Designing a nanobody against the VirB7 lipoprotein

The target is the type IV secretion system putative lipoprotein VirB7 from Cellvibrionaceae, or possibly one domain of it.

Target sequence: MKKLFPIALAVALLAGCSKPSPLHQSMEDMGGAFNAMKDSDSIPAIKEQVALFKAGLNIAKDQPVRPEDQATFDEGIEELNILVVSIEAAVAANNLPVAKELMGKLGDARKKYHDKLGVKKK

Starting nanobody, numbered sequentially along the chain: QVQLVESGGGLVQPGGSLRLSCVDSRSISSIAAMNWYRQAPGKERELVAALLFDGITVYADSVKGRFTISRDNAKNTVYLQMRDLKPEDTAVYYCNLIILGVSFEYPWGQGTQVTVSS

Backbone model:
């Protein structure tokens, strides 16, 4: 009777994560979408990019984090979602100035929760 | 589980007014944002109005100046005041709420029919 498969599977999973984790990839996708839309004056382009951001956010919300970070992570996900829905509303109303104001708030929220979580520092 | 109930629709003549209501049967004191959508037969659902988390309102161009979104926290109710109604406003109207602490699945209500016809 060998426990090697459970241990080897755990090690292989860690080694197999040489690719970005789903959380890391979703954060990259959200960052890319944010950067593309914040420099745009095109409502159709912003609409496309906010949809890509939202898709990344939906993946990120389901990813595991350290137990001590869970409450802060969930709070950040909720704030980002509120801002994404608000940007979608401004875009649907063809209101570029409000959409751009909300994109600024979205960027600030991303930075705030990245700093609070300290993910890169540890 | 959040349950939304839209009401206040009906049949009105062109130029008439209606006020739609959206009530959360449990509590809406934690509402972060609220939207009104409409869907006419054979058309995609479209945003009509939104009241955003910081009090910013947005409206579709087709309703700007005629529709007003508001909330009454004491009554746990969100309103869409519609004035100067036109035949193209005929649709089923839906509210959609973002509620803090609830999952990303934002329930749709059953909608309320608005018919603008002579």
């Amino acid at each position: 009777m060998k426990k090697l498969f459970p241990i080897a599977l755990a090690v292989a999973l860690l080694a197999g994560c040489s690719k970005p984790s789903p959380l890391h990839q979703s954060m990259e996708d959200m960052g890319g979408a944010f950067n593309a839309m914040k420099d745009s004056d095109s409502i159709p382009a912003i609409k496309e990019q906010v949809a890509l951001f939202k898709a990344g956010l939906n993946i990120a919300k389901d990813q595991p984090v350290r137990p001590e970070d869970q409450a802060t992570f969930d709070e950040g996900i909720e704030e980002l979602n509120i801002l994404v829905v608000s940007i979608e509303a401004a875009v649907a109303a063809n209101n570029l100035p409000v959409a751009k104001e909300l994109m600024g708030k979205l960027g600030d929220a991303r930075k705030k929760y990245h700093d609070k979580l300290g993910v890169k520092k540890k | 589980q959040v349950q939304l109930v839209e009401s206040g629709g009906g049949l009105v003549q062109p130029g008439g007014s209606l006020r739609l209501s959206c009530v959360d049967s449990r509590s809406i004191s934690s509402i972060a944002a609220m939207n009104w959508y409409r869907q006419a037969p054979g058309k995609e659902r479209e945003l009509v109005a939104a009241l955003l988390f910081d009090g910013i309102t947005v409206y579709a161009d087709s309703v700007k100046g005629r529709f007003t979104i508001s909330r009454d926290n004491a009554k746990n109710t969100v309103y869409l005041q519609m004035r100067d109604l036109k035949p193209e406003d005929t649709a089923v109207y839906y509210c959609n709420l973002i509620i803090l602490g609830v999952s990303f699945e934002y329930p749709w209500g059953q909608g309320t029919q608005v018919t603008v016809s002579s």

All structures and changes in binding described here are a computational model's predictions, not experimental observations.

Q: In the binder's CDR3 loop, Y106 hydrogen-bonds to target N81. What does the swap Y106Q do?

A: Predicted binding is about the same, and the starting design remains the parent sequence, on which further swaps are made. Q106 has no steady contact with the target, which suggests that the hydrogen bond adds little.

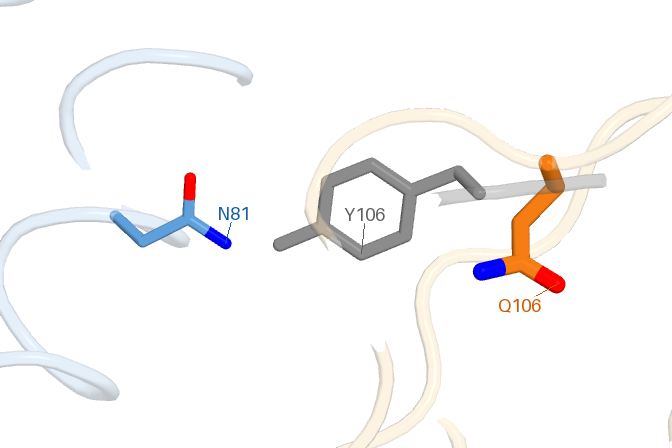
Y106Q near target N81, with the old side chain in gray, the new one in orange and the target in blue. These views use one predicted model apiece and draw its polar contacts as dashes; the text counts only contacts that most of the models share.

Q: Binder F53, in CDR2, rests against target I82 and L83. How does F53Y fare?

A: Predicted affinity rises sharply, and this design becomes the parent sequence. Y53 keeps both contacts, adds packing against target E79 and K105, and forms a hydrogen bond to E79 and a backbone hydrogen bond to S86. Tyrosine probably suits the site because its ring covers the nonpolar patch while its hydroxyl reaches the acidic edge.

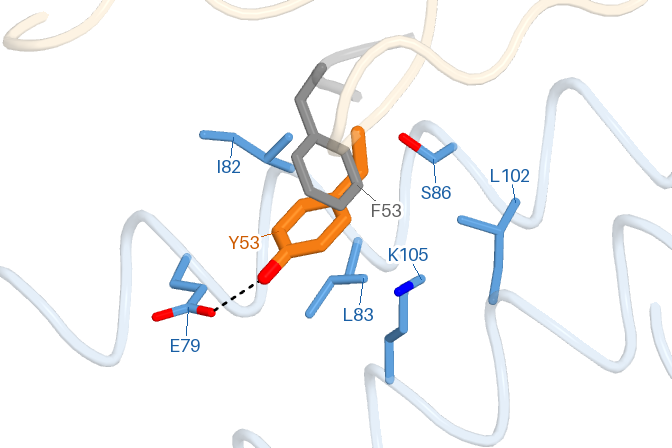
F53Y among target E79, I82, L83, S86, L102 and K105.

Q: Binder L100, in CDR3, lies against target I82. What follows from shortening it with L100A?

A: The prediction hardly moves, so the parent sequence stays. A100 touches target E78 instead, and binder F104 loses its contact with target I77. A large side chain seems unnecessary at position 100.

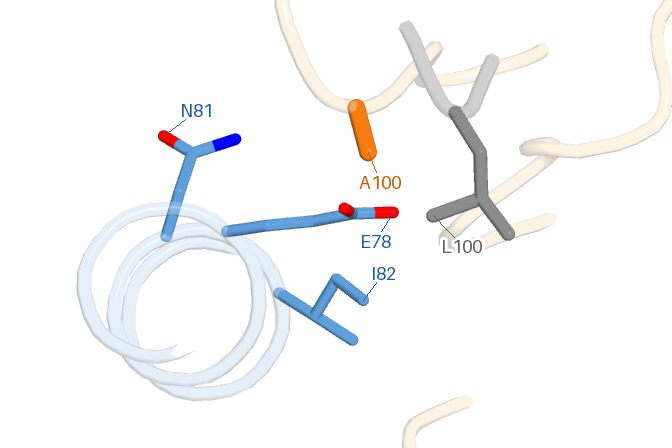
L100A beside target E78, N81 and I82.

Q: Binder Y59, in CDR2, only grazes target A93, while F104, in CDR3, sits against target L57, N58, K61, I77 and N81. What happens with Y59W and F104Y together?

A: The design comes out behind in the prediction and is dropped. Neither new residue holds a steady contact, and binder Y106 comes away from target V85. The added hydroxyl may fit poorly where the phenylalanine ring sat, but its effect cannot be separated from that of the tryptophan.

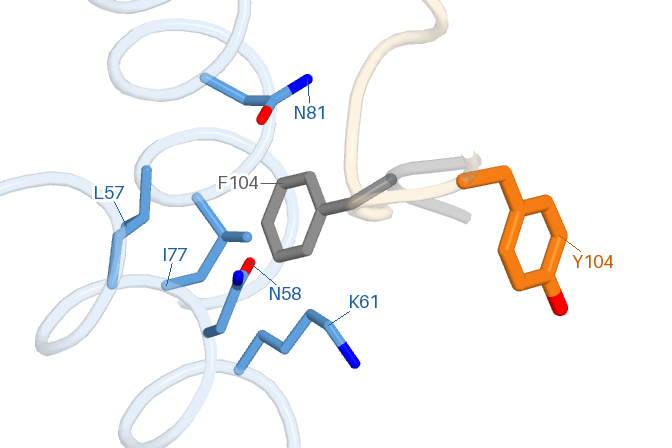
F104Y with target L57, N58, K61, I77 and N81.

Q: Binder Y53 has hydrogen bonds to target E79 and S86 and also contacts I82, L83 and K105. How does Y53W compare?

A: Predicted binding is weaker, so tyrosine stays. The nanobody adopts a different pose, with W53 against target L102 and K105 and both hydrogen bonds gone. The larger ring, which has no hydroxyl, apparently cannot reproduce the fit of tyrosine.

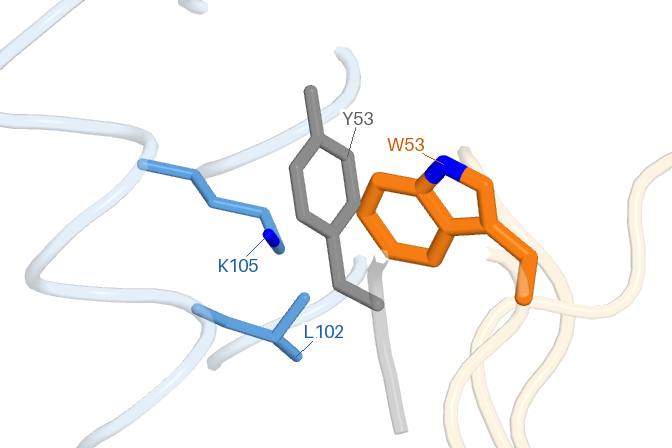
Y53W near target L102 and K105, with the old binder laid onto the new pose.

Q: Binder L52, in CDR2, packs against target S86 and A89. What is the effect of L52T?

A: The calculation strongly disfavors the swap, and it is discarded. No reliable bound arrangement emerges, so there are no new contacts to interpret. Threonine is shorter and more polar than leucine and may fail to cover these small residues on the target helix.

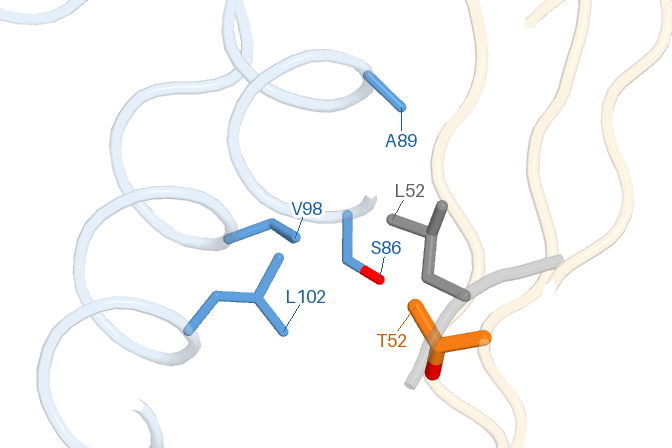
L52T with target S86, A89, V98 and L102.

Q: Binder A33, in CDR1, just brushes target I82, and L52 still meets target S86 and A89. What if both are enlarged, with A33L and L52F?

A: Predicted affinity falls steeply, and neither swap is kept. Again the model cannot place the nanobody with confidence. Crowding against the helix is a plausible cause, though either swap or both could be responsible.

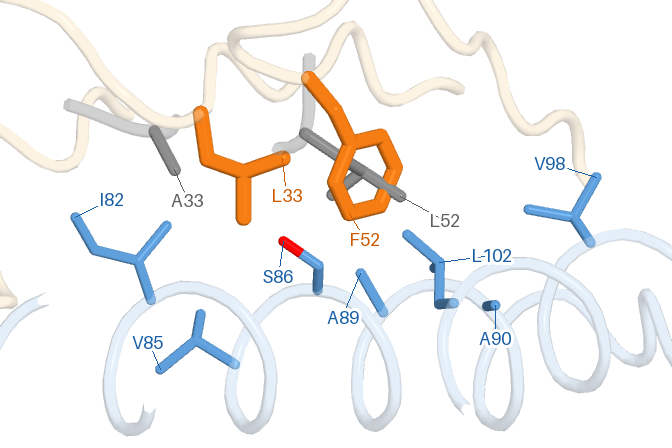
A33L and L52F among target I82, V85, S86, A89, A90, V98 and L102.

Q: Binder S30, in CDR1, has no lasting contact with the target, and I98, in CDR3, leans on target V85. How does a design with S30R and I98V do?

A: It comes out ahead in the prediction and becomes the parent sequence. R30 forms a salt bridge with target E78, and binder V98 keeps the contact with V85. Binder Y53 gains target L102, while F104 loses target L57, N58 and I77. Pairing a long, positive side chain with an acidic residue is an appealing explanation, but neither swap is tested alone.

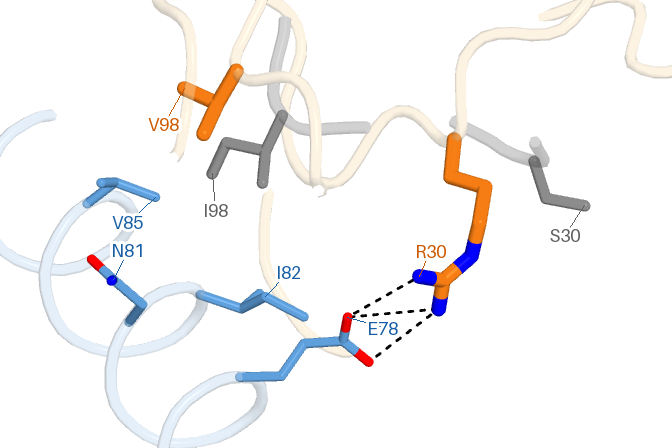
S30R and I98V near target E78, N81, I82 and V85.

Q: Binder Y53 now hydrogen-bonds to target E79 and S86 and also touches I82, L83, L102 and K105. Its CDR2 neighbor I56 meets target E101 and L102. What do Y53T and I56L do together?

A: They are predicted to weaken binding greatly, and the parent sequence is retained. The pose shifts, and T53 touches only target I82, while L56 keeps the contacts of isoleucine. Binder L52 loses target A89, although F104 regains target N58 and I77. Losing the tyrosine's ring and hydrogen bonds seems the likelier cause, but I56L may contribute.

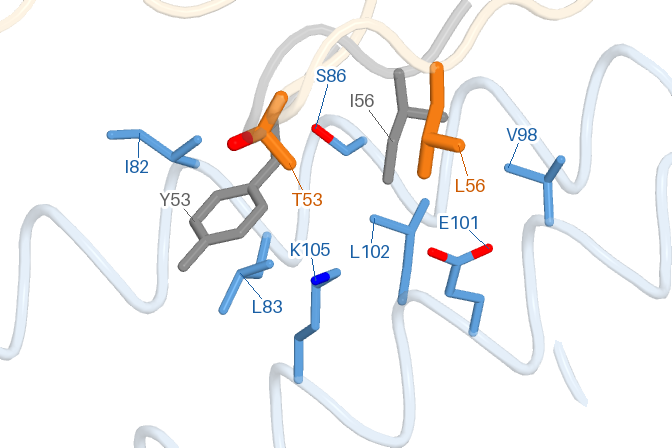
Y53T and I56L with target I82, L83, S86, V98, E101, L102 and K105.

Q: In this parent sequence, binder A33 lightly touches target V85, and binder Y106 packs against the same residue. What comes of A33P with Y106D?

A: The pair is disfavored by the calculation and set aside. P33 packs against target I82 and V85, but D106 has no steady partner. Binder A32 and L100 both lose target I82, and framework residue L47 loses target A89. Proline may distort CDR1, or aspartate may be unwelcome near a helix that carries acidic residues; this design cannot distinguish the two.

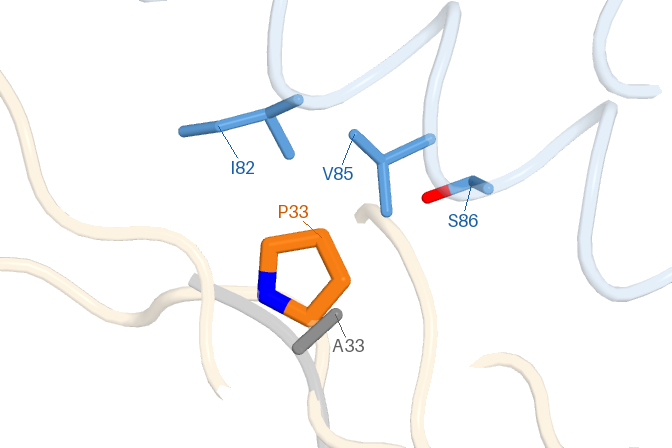
A33P beside target I82, V85 and S86.

Q: Binder A33 still makes only glancing contact with target V85. What does A33V do on its own?

A: Predicted binding is stronger, and the swap joins the parent sequence. V33 itself only skims target I82, V85 and S86. Elsewhere, binder G101 gains a backbone hydrogen bond to target E78, and F104 recovers target L57 and I77. The benefit may therefore be indirect, with a slightly larger side chain helping to seat CDR3.

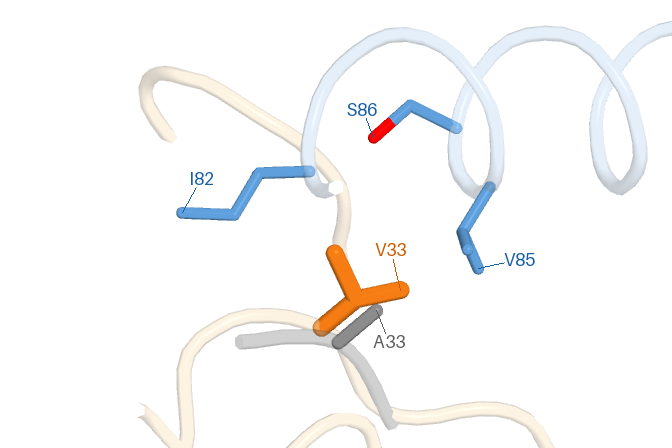
A33V beside target I82, V85 and S86.

Q: Binder L100 now contacts target E78 and I82. How does L100Y turn out?

A: The two designs are about level in the prediction, and leucine stays. Y100 keeps the contact with I82 but not with E78. Together with the earlier alanine swap, this suggests that the position tolerates a wide range of sizes.

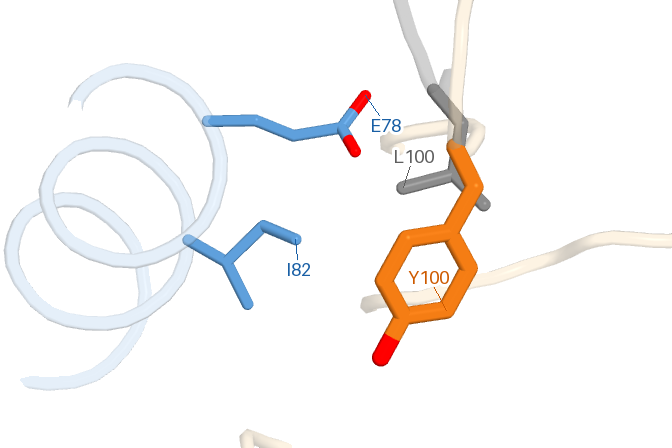
L100Y next to target E78 and I82.

Q: Binder L100 lies on target E78 and I82, and G101 makes its backbone hydrogen bond to E78. What is the result of combining L100A and G101R?

A: Predicted affinity falls, and the swaps are not carried forward. Both new residues make only marginal contact, the hydrogen bond disappears, and binder F104 loses target L57, K61 and I77. L100A was neutral in an earlier parent sequence, so the arginine or the combination may be disturbing CDR3. A positive charge near target E78 does not guarantee a salt bridge.

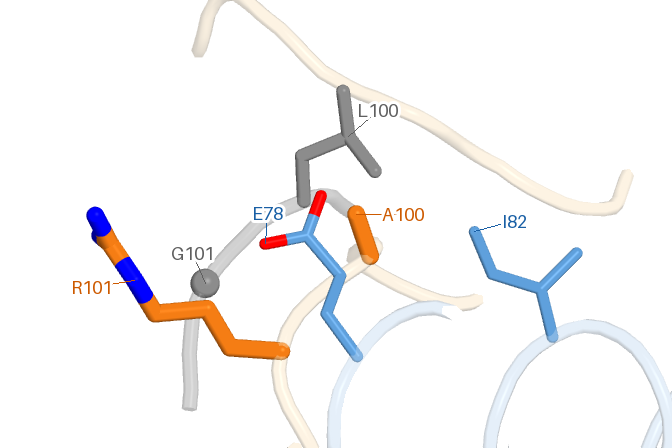
L100A and G101R next to target E78 and I82.

Q: Binder V58, in CDR2, sits against target A93 and V98. What does adding one carbon with V58I do?

A: This design comes out far behind in the prediction, so valine remains. I58 contacts target A89, A90 and V98, but binder L52 loses A89, and Y53 loses both its hydrogen bond and its packing with target E79. The space seems tight enough that a little extra bulk displaces other parts of CDR2.

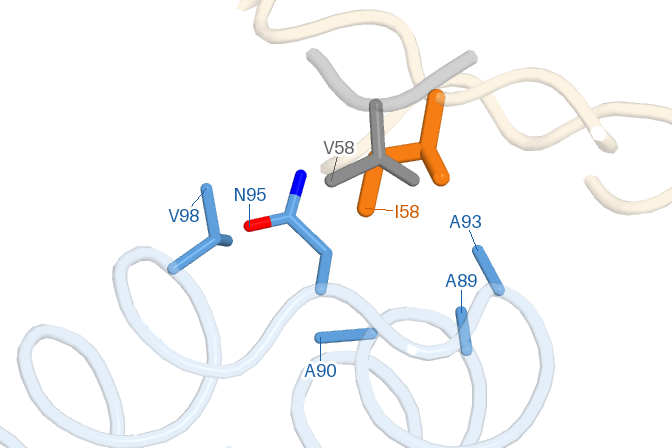
V58I among target A89, A90, A93, N95 and V98.

Q: Binder G101 meets target E78 through a backbone hydrogen bond. How does G101A fare?

A: Predicted affinity is essentially unchanged, and the parent sequence keeps glycine. A101 makes no steady contact with the target, so this hydrogen bond appears dispensable.

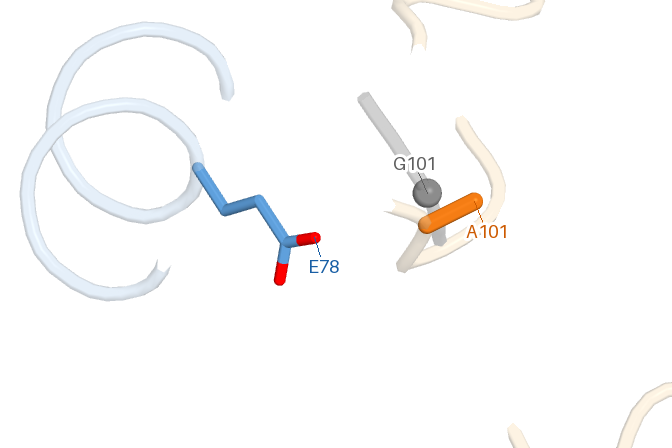
G101A near target E78.

Q: Binder V102, in CDR3, has no consistent contact with the target. What happens when V102D puts a negative charge there?

A: The calculation shows no clear preference, and valine is retained. D102 also stays off the target, and binder F104 loses target I77. The side chain probably lies outside the interface, where its charge matters little.

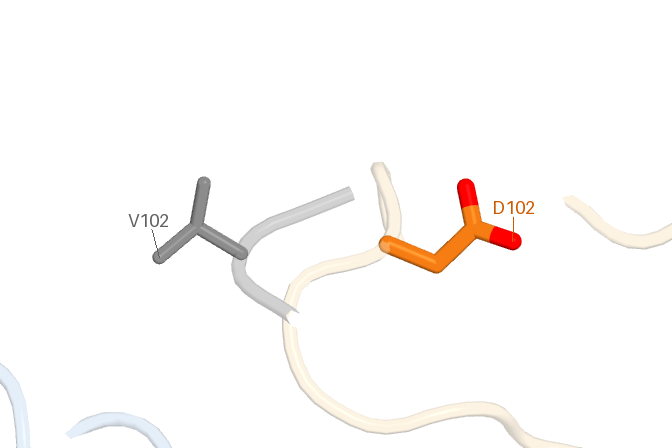
V102D, with the old binder laid onto the new pose and no target residue close enough to draw.

Q: Binder Y53 still hydrogen-bonds to target E79 and S86 and contacts I82, L83, L102 and K105. What does the reversal Y53F do in the present parent sequence?

A: It is predicted to weaken binding, and tyrosine is kept. F53 touches only target I82 and L83, and binder I56 loses target L102. Because the two side chains differ only by a hydroxyl, the result supports the idea that this group helps hold CDR2 in place.

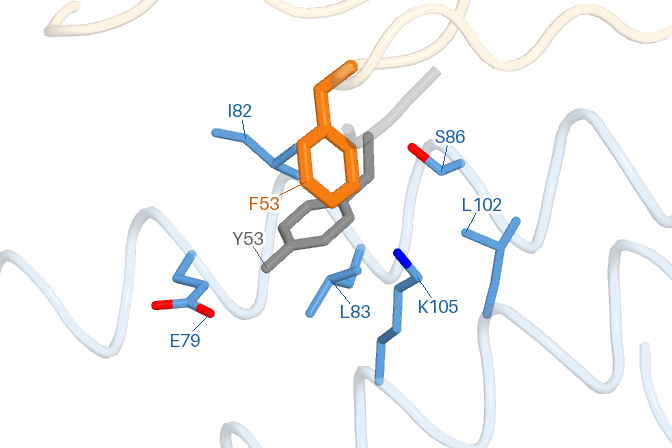
Y53F among target E79, I82, L83, S86, L102 and K105.

Q: Binder M34, in CDR1, has no steady target contact, while Y106 hydrogen-bonds to target N81 and rests on V85. How do M34A and Y106Q do together?

A: The pair is predicted to strengthen binding, and both swaps enter the parent sequence. Neither A34 nor Q106 has a steady contact with the target, so the contacts do not explain the gain. Y106Q alone was neutral in the starting design, which hints at a role for M34A, but the surrounding sequence has changed and neither swap can be given the credit.

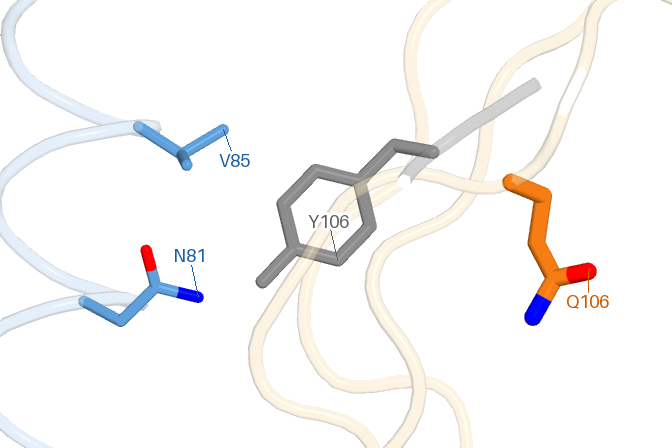
Y106Q near target N81 and V85.

The best design overall carries S30R, A33V, M34A, F53Y, I98V and Y106Q. Its predicted binding is far stronger than that of the starting nanobody, and its interface is modelled with confidence.

Final sequence: QVQLVESGGGLVQPGGSLRLSCVDSRSISRIAVANWYRQAPGKERELVAALLYDGITVYADSVKGRFTISRDNAKNTVYLQMRDLKPEDTAVYYCNLVILGVSFEQPWGQGTQVTVSS

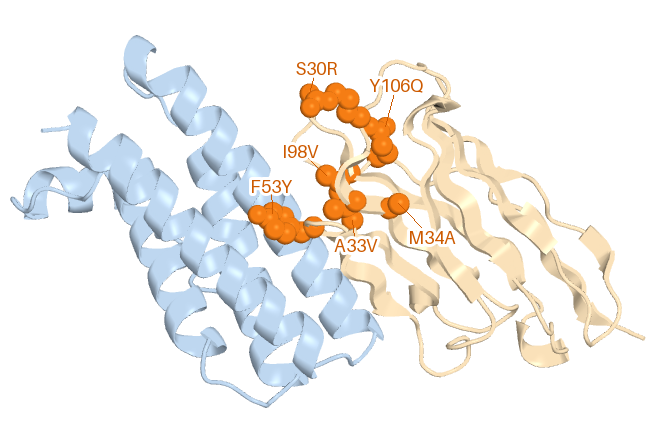
The final complex, with the target in pale blue, the binder in pale orange and the side chains that differ from the start as orange spheres.

The predictions favor a binder that covers the target's helical surface from E78 to A93, with CDR2 fitting most exactly. At binder position 53 they prefer tyrosine, with a ring for target I82 and L83 and a hydroxyl for E79. They favor leucine at 52, over target S86 and A89, and valine at 58, against target A93 and V98. Binder A32, L47, I56 and V98 supply further nonpolar contacts, and F104 lies against target K61 and N81.

In the binder's CDR1, the calculation prefers valine to alanine at 33. Arginine at 30 and alanine at 34 each belong to a favored pair of swaps, although the R30 salt bridge is not among the final design's steady contacts. Binder positions 100, 101, 102 and 106 each accept at least one single swap with little predicted change.

In the binder, the predictions argue against replacing Y53, putting threonine at 52 or enlarging V58 even to isoleucine. L52F, A33L, A33P, G101R, F104Y and Y106D also call for caution, though each is seen only as part of a disfavored pair.